Designing a minibinder against a ChsH2 OB-fold domain

The starting design is a helical minibinder of 64 residues, and its target is a ChsH2 C-terminal OB-fold domain-containing protein from Actinomycetota. All structures and binding outcomes here are predicted by computation, and none is measured.

Target sequence: MADLAAMTDPMLGKNSAGQAVLLGGFSPQSQRSHFPRGVVCPYTAAEDVVDHELPQTGVLWACTVINSAPPGYFGKVPFGFGVVQLDDGLRIVTRIAADLPGELQIGQAMQLVVEDLPLGTSEEDGTMQIWAFTPTLDQAAT

Starting binder sequence: QMIKYLVKKYPLMAGNEKDAKKVIKIIKKFLKEEFSDSEKEIKKFEKLAKEYKKEGYSWKELLQ

Backbone model:
Amino acid sequence: MADLAAMTDPMLGKNSAGQAVLLGGFSPQSQRSHFPRGVVCPYTAAEDVVDHELPQTGVLWACTVINSAPPGYFGKVPFGFGVVQLDDGLRIVTRIAADLPGELQIGQAMQLVVEDLPLGTSEEDGTMQIWAFTPTLDQAAT
Amino acid sequence: QMIKYLVKKYPLMAGNEKDAKKVIKIIKKFLKEEFSDSEKEIKKFEKLAKEYKKEGYSWKELLQ
């Protein structure tokens, strides 16, 4: 599949409002969602999976700070790495996009974000879209 | 499929051994809570992560 899909994460889609969402699966037998979407439910092995748009928000369940750039990574360091527990209870292992990853707190509100990742050290190398979770900033004492 | 995804996506999320241990610790914590037989899943993750690291994949390949 050498097309535009190779430049985007296949697990990323858009909801009816045009907002980015992760695409997982739901299994009626397990009554659980999962990510990434598979042909079978990872918990029961049942072949009853339907498409499922995941919640866009959750809370930080676990995190750490990564100070070293992985091979081929031209994005920002340091960056957060951890687990976000989504509003429906599903846990997602994810990069955490935060200006100050050392100040992240467990239980902090998180939301899905799509960022442009540099593909090299020069602007001519271009970017690709990648997803992460980031602290929610719209919670002003409400 | 989930273990294969995690091994492919995340053991290379670090540029040195210290940070790689942090990534692995987070993934093991996740697996302990995700599965009732977490010991089996953790062993599977560790085995595949060793094999995957030997292949020398880059971040670009992980993002597909």

The binder's second helix lies across the target's strands, with Val23, Ile26, Ile27 and Phe30 covering a largely nonpolar surface around target Phe81 and Val83. Binder Asp19 hydrogen bonds to the target's Asn67 and Ser68, while binder Glu34 forms salt bridges with target Arg32 and Arg91. The first helix reaches target Phe35, Pro36 and Val93, and the fourth rests its Trp59 against target Pro70, Tyr73 and Leu117.

Every mutation is in the binder. Each candidate is built from and compared with the template, meaning the best design so far.

What happens on mutating glutamine 1 to isoleucine? Gln1, at the binder's tip, makes no lasting contact with the target. The prediction is essentially unchanged, and the starting design remains the template. Isoleucine only grazes target Arg37, probably burying too little surface to matter.

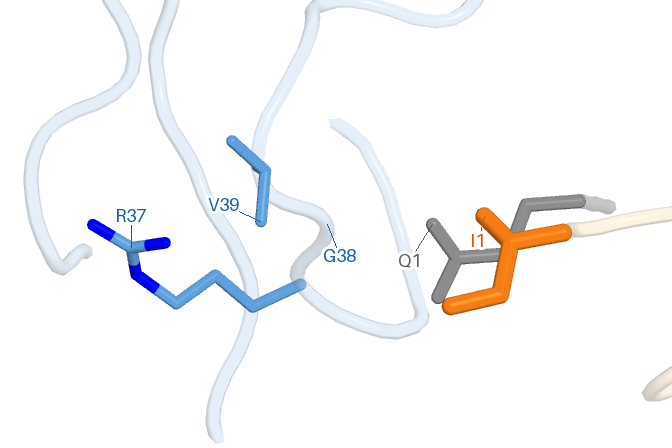
Glutamine 1 to isoleucine near target Arg37, Gly38 and Val39, with the old side chain gray, the new one orange and target residues blue. The close-ups each come from a single predicted structure, whose polar contacts are dashed; only those that persist from model to model count as bonds in the text.

How does lysine 9 to glutamine fare together with serine 58 to threonine? Lys9, in the first helix, forms a salt bridge with target Asp9, and Ser58 brushes target Pro71. The pair comes out ahead in the prediction and becomes the template. Gln9 gives up the salt bridge and lies against target Phe81, while Thr58 behaves much as serine does. Binder Tyr10 loses target Phe81 and Val93, but binder Tyr5 now meets target Trp131 and Val93, hydrogen bonding to the latter's backbone. The first helix may be better seated, though neither mutation can be credited alone.

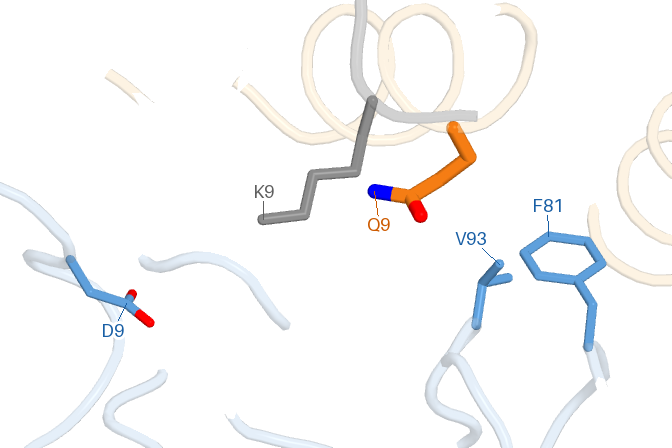
Lysine 9 to glutamine, with target Asp9, Phe81 and Val93.

What about leucine 12 to phenylalanine with asparagine 16 to glutamine? Leu12 skims target Pro70, and Asn16, in the following loop, hydrogen bonds to target Ser68. Predicted binding holds level, so the template stays. Phe12 finds no regular partner, and Gln16 touches Ser68 without the hydrogen bond. Binder Asp19 picks up a bond to that serine, perhaps compensating, while binder Tyr5 and Met13 lose some packing.

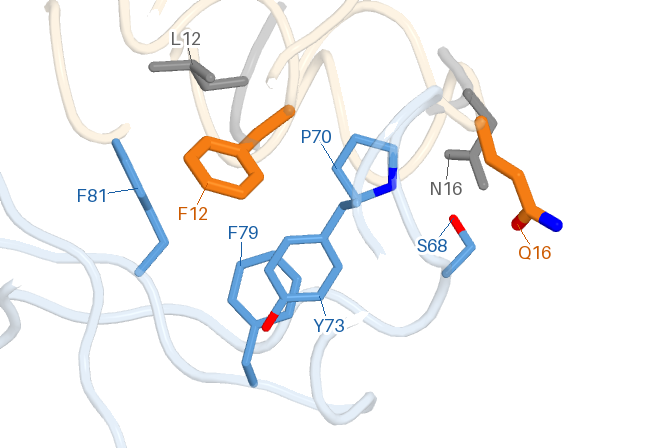
Asparagine 16 to glutamine and leucine 12 to phenylalanine, with target Ser68, Pro70 and Phe79.

What follows from glutamine 1 to tyrosine plus leucine 6 to methionine? In this template Gln1 touches target Gly38, and Leu6 sits against target Val93. The combination is expected to hurt and is dropped. Tyr1 reaches target Pro36, but Met6 scarcely meets Val93. Binder Tyr5 loses Val93 and Trp131 on the target as Tyr10 returns to its earlier partners. Undoing that seating of the first helix is a plausible cost, whichever mutation causes it.

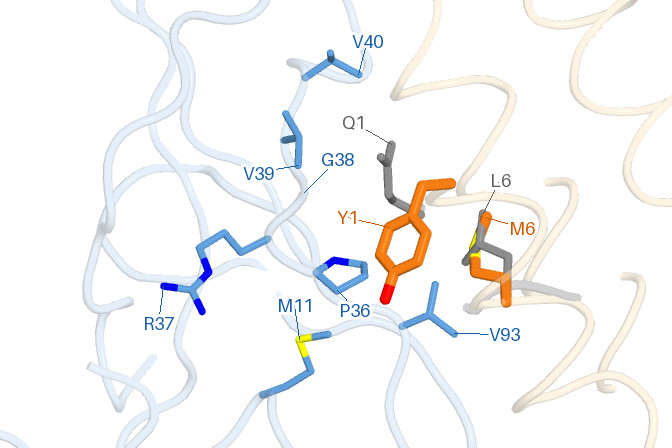
Glutamine 1 to tyrosine and leucine 6 to methionine, with target Pro36, Gly38 and Val93.

What is the effect of alanine 14 to tryptophan with aspartate 19 to histidine? Ala14, in a loop, lightly touches target Pro70 and Pro71. Asp19 lies against target Ile66 and hydrogen bonds to the backbone of Asn67 and Ser68. The candidate is computed to be about neutral and is not kept. Trp14 does not engage the target. His19 retains the Asn67 bond and spreads over the same stretch, possibly offsetting the polar contacts lost at Ser68.

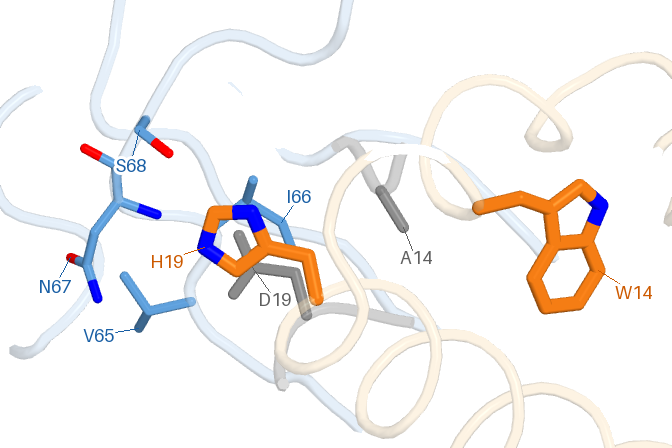
Aspartate 19 to histidine and alanine 14 to tryptophan, with target Ile66, Asn67 and Ser68.

And alanine 14 to serine alone? Here too the alanine only skims the target's Pro70 and Pro71. This mutation is predicted to strengthen binding and enters the template. Ser14 just brushes Pro71, while binder Pro11 gains target Pro70 and binder Met13 leaves target Phe79 and Phe81. A small polar residue may suit the loop's shape, but its own contacts do not explain the gain.

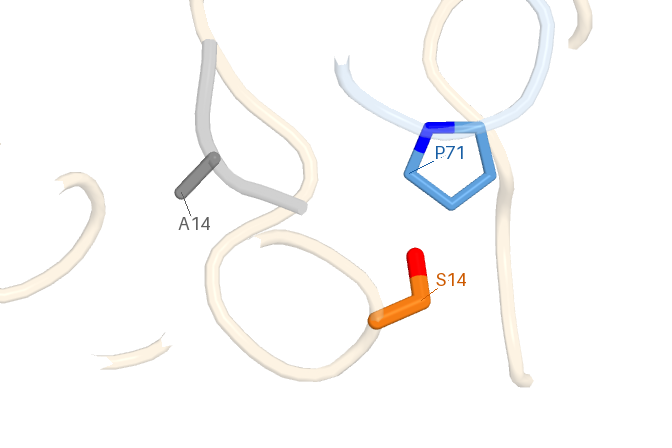
Alanine 14 to serine near target Pro71, with the old binder overlaid on the new pose.

What does glutamate 34 to tryptophan do? Glu34, ending the second helix, hydrogen bonds to target Tyr43 and pairs with target Arg91. The swap is computed to be unfavorable, leaving the template as it is. Tryptophan rests against target Tyr43 and Leu90, but both polar interactions disappear, and binder Met2, Glu33 and Phe35 lose contacts. This arginine-bearing edge apparently prefers a complementary charge to a large ring.

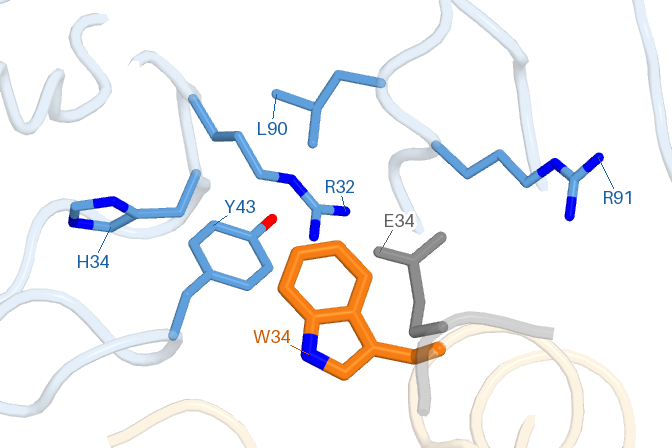
Glutamate 34 to tryptophan, with target Arg32, Tyr43, Leu90 and Arg91.

How do tyrosine 5 to leucine and isoleucine 26 to leucine perform together? Tyr5 contacts target Met11, Phe35, Pro36, Val93 and Trp131, and bonds to the Val93 backbone. Ile26 covers target Ala62, Cys63, Thr64, Phe81 and Gly82. The candidate comes out behind in the prediction and is set aside. Leu26 keeps those neighbors and adds target Val83, whereas Leu5, shorter and lacking a hydroxyl, loses Val93 and Trp131. That makes position 5 the likelier cause, though neither is tested alone.

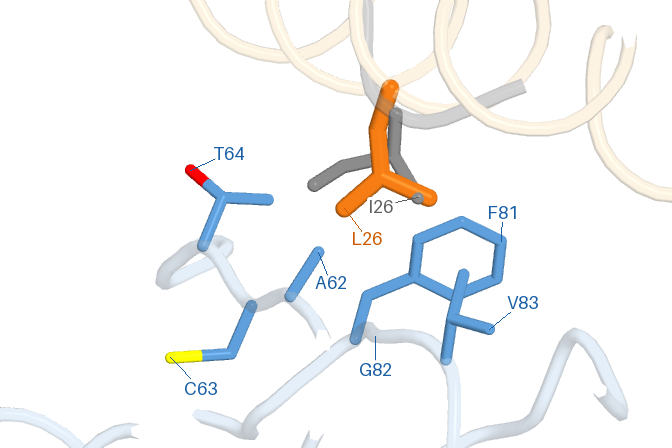
Isoleucine 26 to leucine, with target Ala62, Cys63, Thr64, Phe81 and Val83.

What comes of tyrosine 10 to glutamate? Tyr10, in the first helix, now lies against target Pro70. The mutation is predicted to weaken binding greatly and is discarded. The complex cannot be modelled reliably, so no new contacts can be trusted. Plausibly, a charge fits poorly where an aromatic ring covers nonpolar surface or supports the binder's fold.

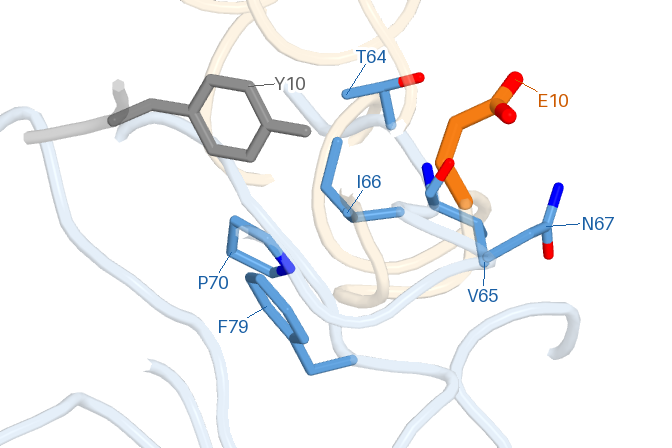
Tyrosine 10 to glutamate, overlaid on the earlier design's pose, with target Ile66, Pro70 and Phe79.

Where do methionine 13 to serine and alanine 20 to glycine lead? Neither Met13, in the first helix, nor Ala20, in the second, consistently touches the target in this template. Together the mutations are expected to help, and both are carried forward. The new residues also stay clear of the target, though binder Ser14 settles against target Pro71. Smaller side chains might let the binder adjust its shape, but the contacts offer little explanation.

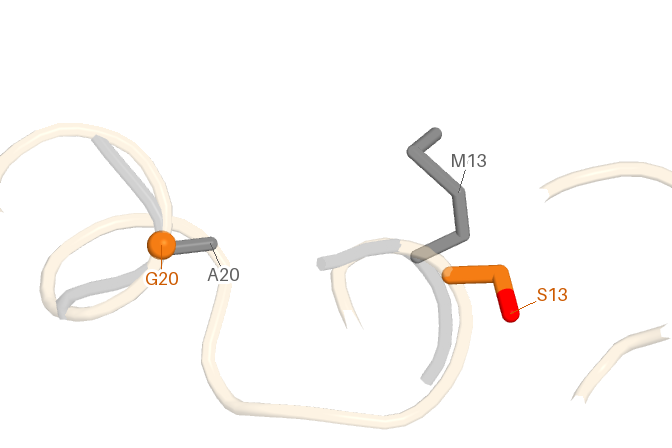
Methionine 13 to serine and alanine 20 to glycine, with no target residue near enough to show.

What changes with aspartate 19 to serine? Asp19 still touches target Ile66 and bonds to the backbone of target Asn67 and Ser68. The prediction hardly moves, and the template keeps aspartate. Serine retains only the Ile66 contact, while binder Lys22 gains Ile66 and binder Trp59 gains target Arg95. Along with the histidine candidate, this suggests that the aspartate's hydrogen bonds are replaceable.

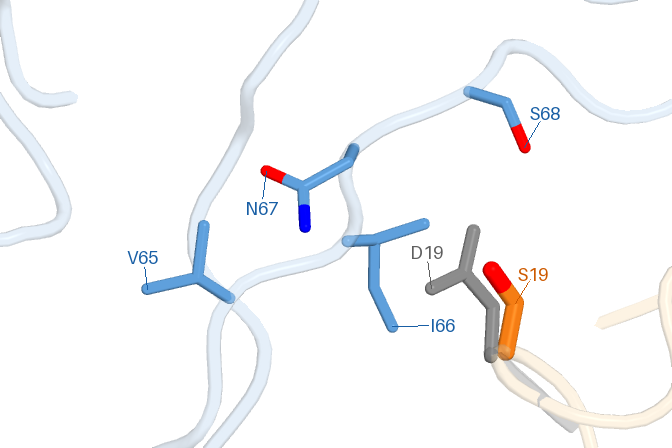
Aspartate 19 to serine, with target Ile66, Asn67 and Ser68.

How does isoleucine 26 to glutamate turn out? Ile26 sits midway along the second helix, over target Ala62, Cys63, Thr64, Phe81 and Gly82. The mutation is computed to be strongly unfavorable and is not adopted. Glutamate keeps only Thr64 and Phe81, the binder shifts, and its residues 10, 11 and 14 lose the target's Pro70 and Pro71. Burying a charge on this largely nonpolar patch is probably too costly.

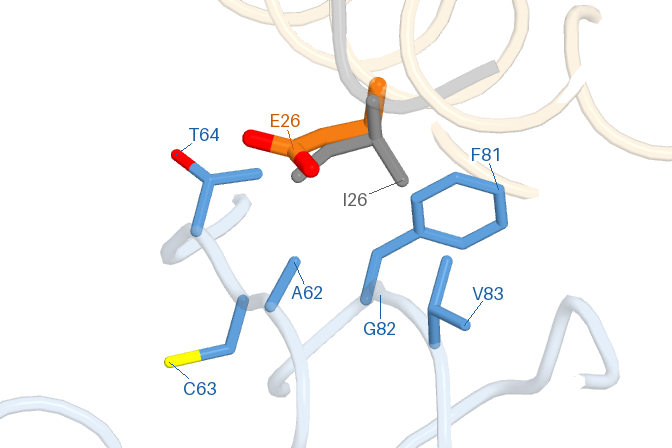
Isoleucine 26 to glutamate, with target Ala62, Cys63, Thr64, Phe81 and Gly82.

What about glutamine 1 to leucine with leucine 6 to alanine? Gln1 touches target Gly38, and Leu6 meets target Val93. This pair falls far behind in the prediction, so the template stands. Leu1 reaches target Pro36, but Ala6 no longer engages the target, and binder Phe35 loses target Pro42. Since isoleucine at position 1 is neutral, a gap left at position 6 is the more likely explanation.

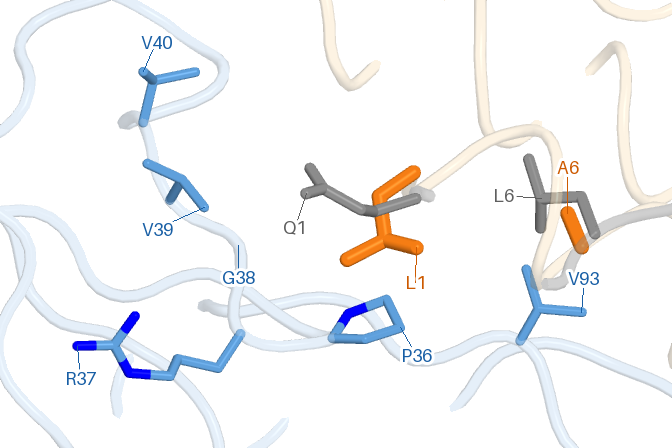
Glutamine 1 to leucine and leucine 6 to alanine, with target Pro36, Gly38 and Val93.

What results from phenylalanine 35 to isoleucine and lysine 60 to tyrosine? Phe35, just past the second helix, lies against target Pro42 and Tyr43. Lys60, in the fourth helix, touches target Gly72. The mutations are expected to hurt badly and are left out. Ile35 loses its hold on the target, while Tyr60 moves to target Leu119 and Met128. Despite contacts gained elsewhere, losing the aromatic ring may be decisive, although the tyrosine could also be responsible.

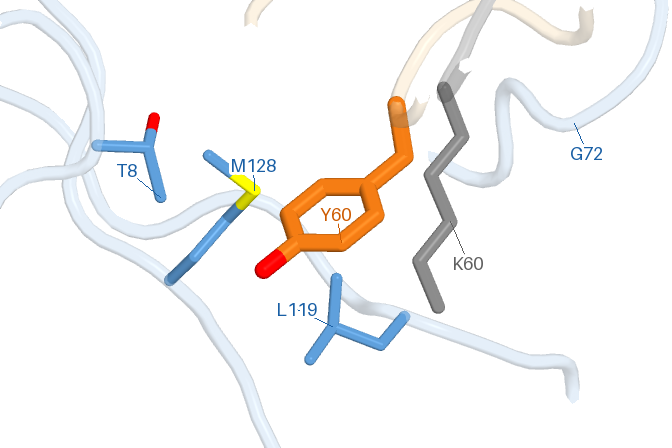
Lysine 60 to tyrosine, with target Gly72, Leu119 and Met128.

How does glutamine 1 to serine combine with proline 11 to phenylalanine? Gln1 contacts target Gly38, and Pro11, in the first helix, contacts target Pro70. The combination is computed to be favorable and becomes the template. Ser1 only grazes target Pro36, and Phe11 only grazes Pro70. Binder Ser13 now meets target Phe79 and Phe81, and binder Asn16 bonds to target Ser68, while Tyr10, Ser14 and Phe35 of the binder lose proline contacts. Removing a proline may let the helix settle differently, but the mutations are not separated.

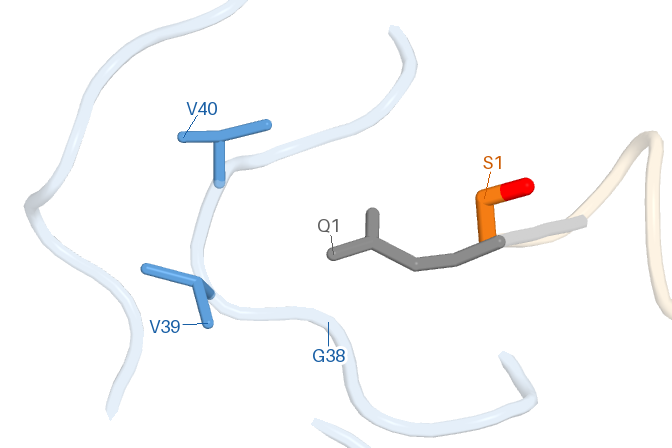
Glutamine 1 to serine, with target Gly38, Val39 and Val40.

What happens with leucine 12 to phenylalanine and glycine 15 to valine? Leu12 brushes target Pro70, and Gly15 skims the target loop from Ser68 to Pro71. Binding is predicted to weaken, and neither mutation is kept. Val15 presses against Ser68 and Pro71, while Phe12 makes only glancing contacts. Phe12 also appears in an earlier neutral candidate, so suspicion falls on valine, which may strain a turn suited to glycine.

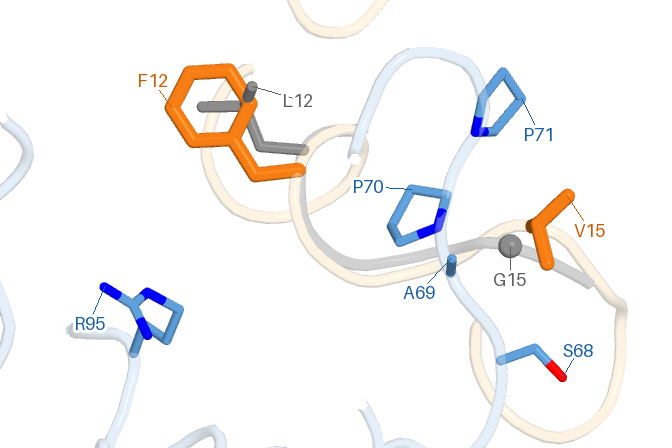
Glycine 15 to valine and leucine 12 to phenylalanine, with target Ser68, Pro70 and Pro71.

What of phenylalanine 11 to tyrosine with glutamate 33 to aspartate? Phe11 lightly touches target Pro70, and Glu33, in the second helix, lies against target Trp61 and pairs with Arg91. The candidate ties with the template in the prediction and does not replace it. Tyr11 behaves like phenylalanine, and the shorter Asp33 keeps Trp61 but loses Arg91. That salt bridge may be dispensable while binder Glu34 serves the same arginine.

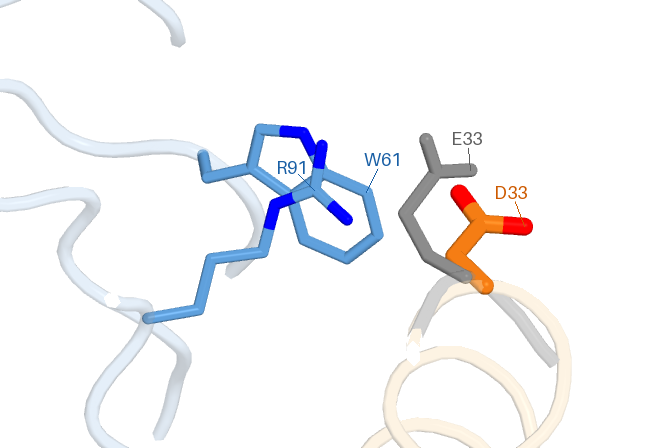
Glutamate 33 to aspartate, with target Trp61 and Arg91.

How does serine 13 to alanine compare? Ser13 sits against target Phe79 and Phe81. The mutation is expected neither to help nor to hurt, so serine stays. Alanine touches the same rings, suggesting that the hydroxyl contributes little.

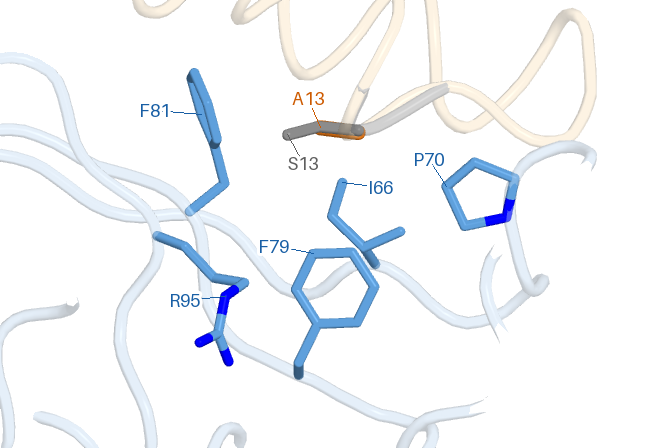
Serine 13 to alanine, with target Phe79 and Phe81.

What does serine 13 to lysine do alongside serine 14 to alanine? Ser13 contacts target Phe79 and Phe81, and Ser14 brushes target Pro70 and Pro71. Predicted binding is about the same, and the template is retained. Lys13 keeps both rings and reaches target Arg95, Ala14 mirrors the serine, and binder Ile27 loses Phe81. Both positions seem permissive in this setting, unless opposing effects cancel.

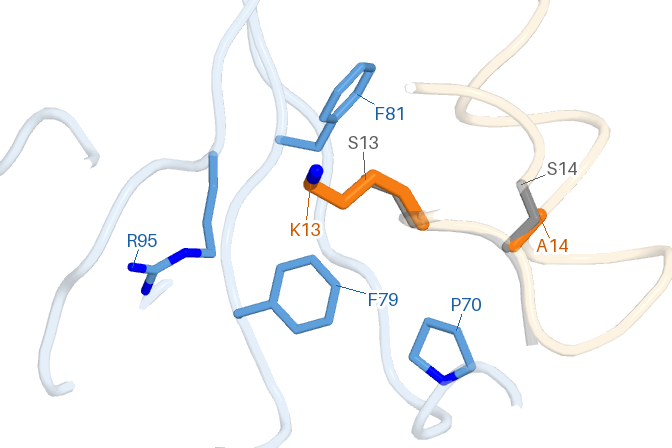
Serine 13 to lysine and serine 14 to alanine, with target Pro70, Phe79, Phe81 and Arg95.

The best design overall carries Ser1, Gln9, Phe11, Ser13, Ser14, Gly20 and Thr58. It comes out far ahead of the start in the prediction, with a confidently modelled interface.

Final binder sequence: SMIKYLVKQYFLSSGNEKDGKKVIKIIKKFLKEEFSDSEKEIKKFEKLAKEYKKEGYTWKELLQ

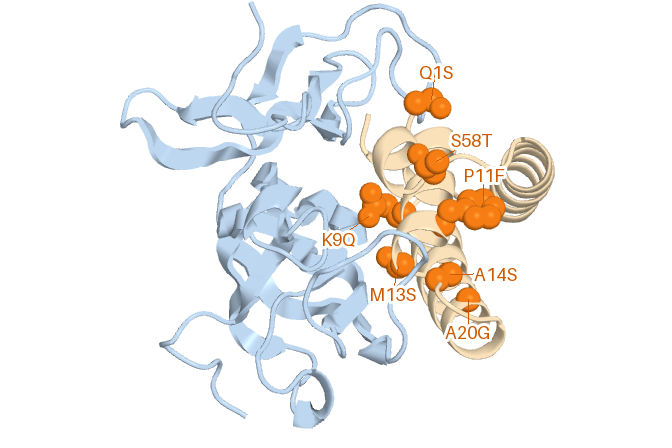
The final complex, with the target pale blue, the binder pale orange and side chains that differ from the start as orange spheres.

For this target, the predictions favor a nonpolar helix face over the strands around target Phe81, with binder Ile26 at its center, flanked by the untested Val23, Ile27 and Phe30. They favor an aromatic residue at binder position 10 and glutamate at 34, facing the target's Arg32, Tyr43 and Arg91. Paired mutations suggest, less firmly, keeping binder Tyr5 and Leu6 against target Val93, binder Phe35 against target Tyr43, and glycine at 15. Binder positions 1, 13, 19 and 33 allow some variety. The predictions argue against negative charge at binder positions 10 and 26, against shrinking the nonpolar anchors, and against trading the charge at 34 for bulk.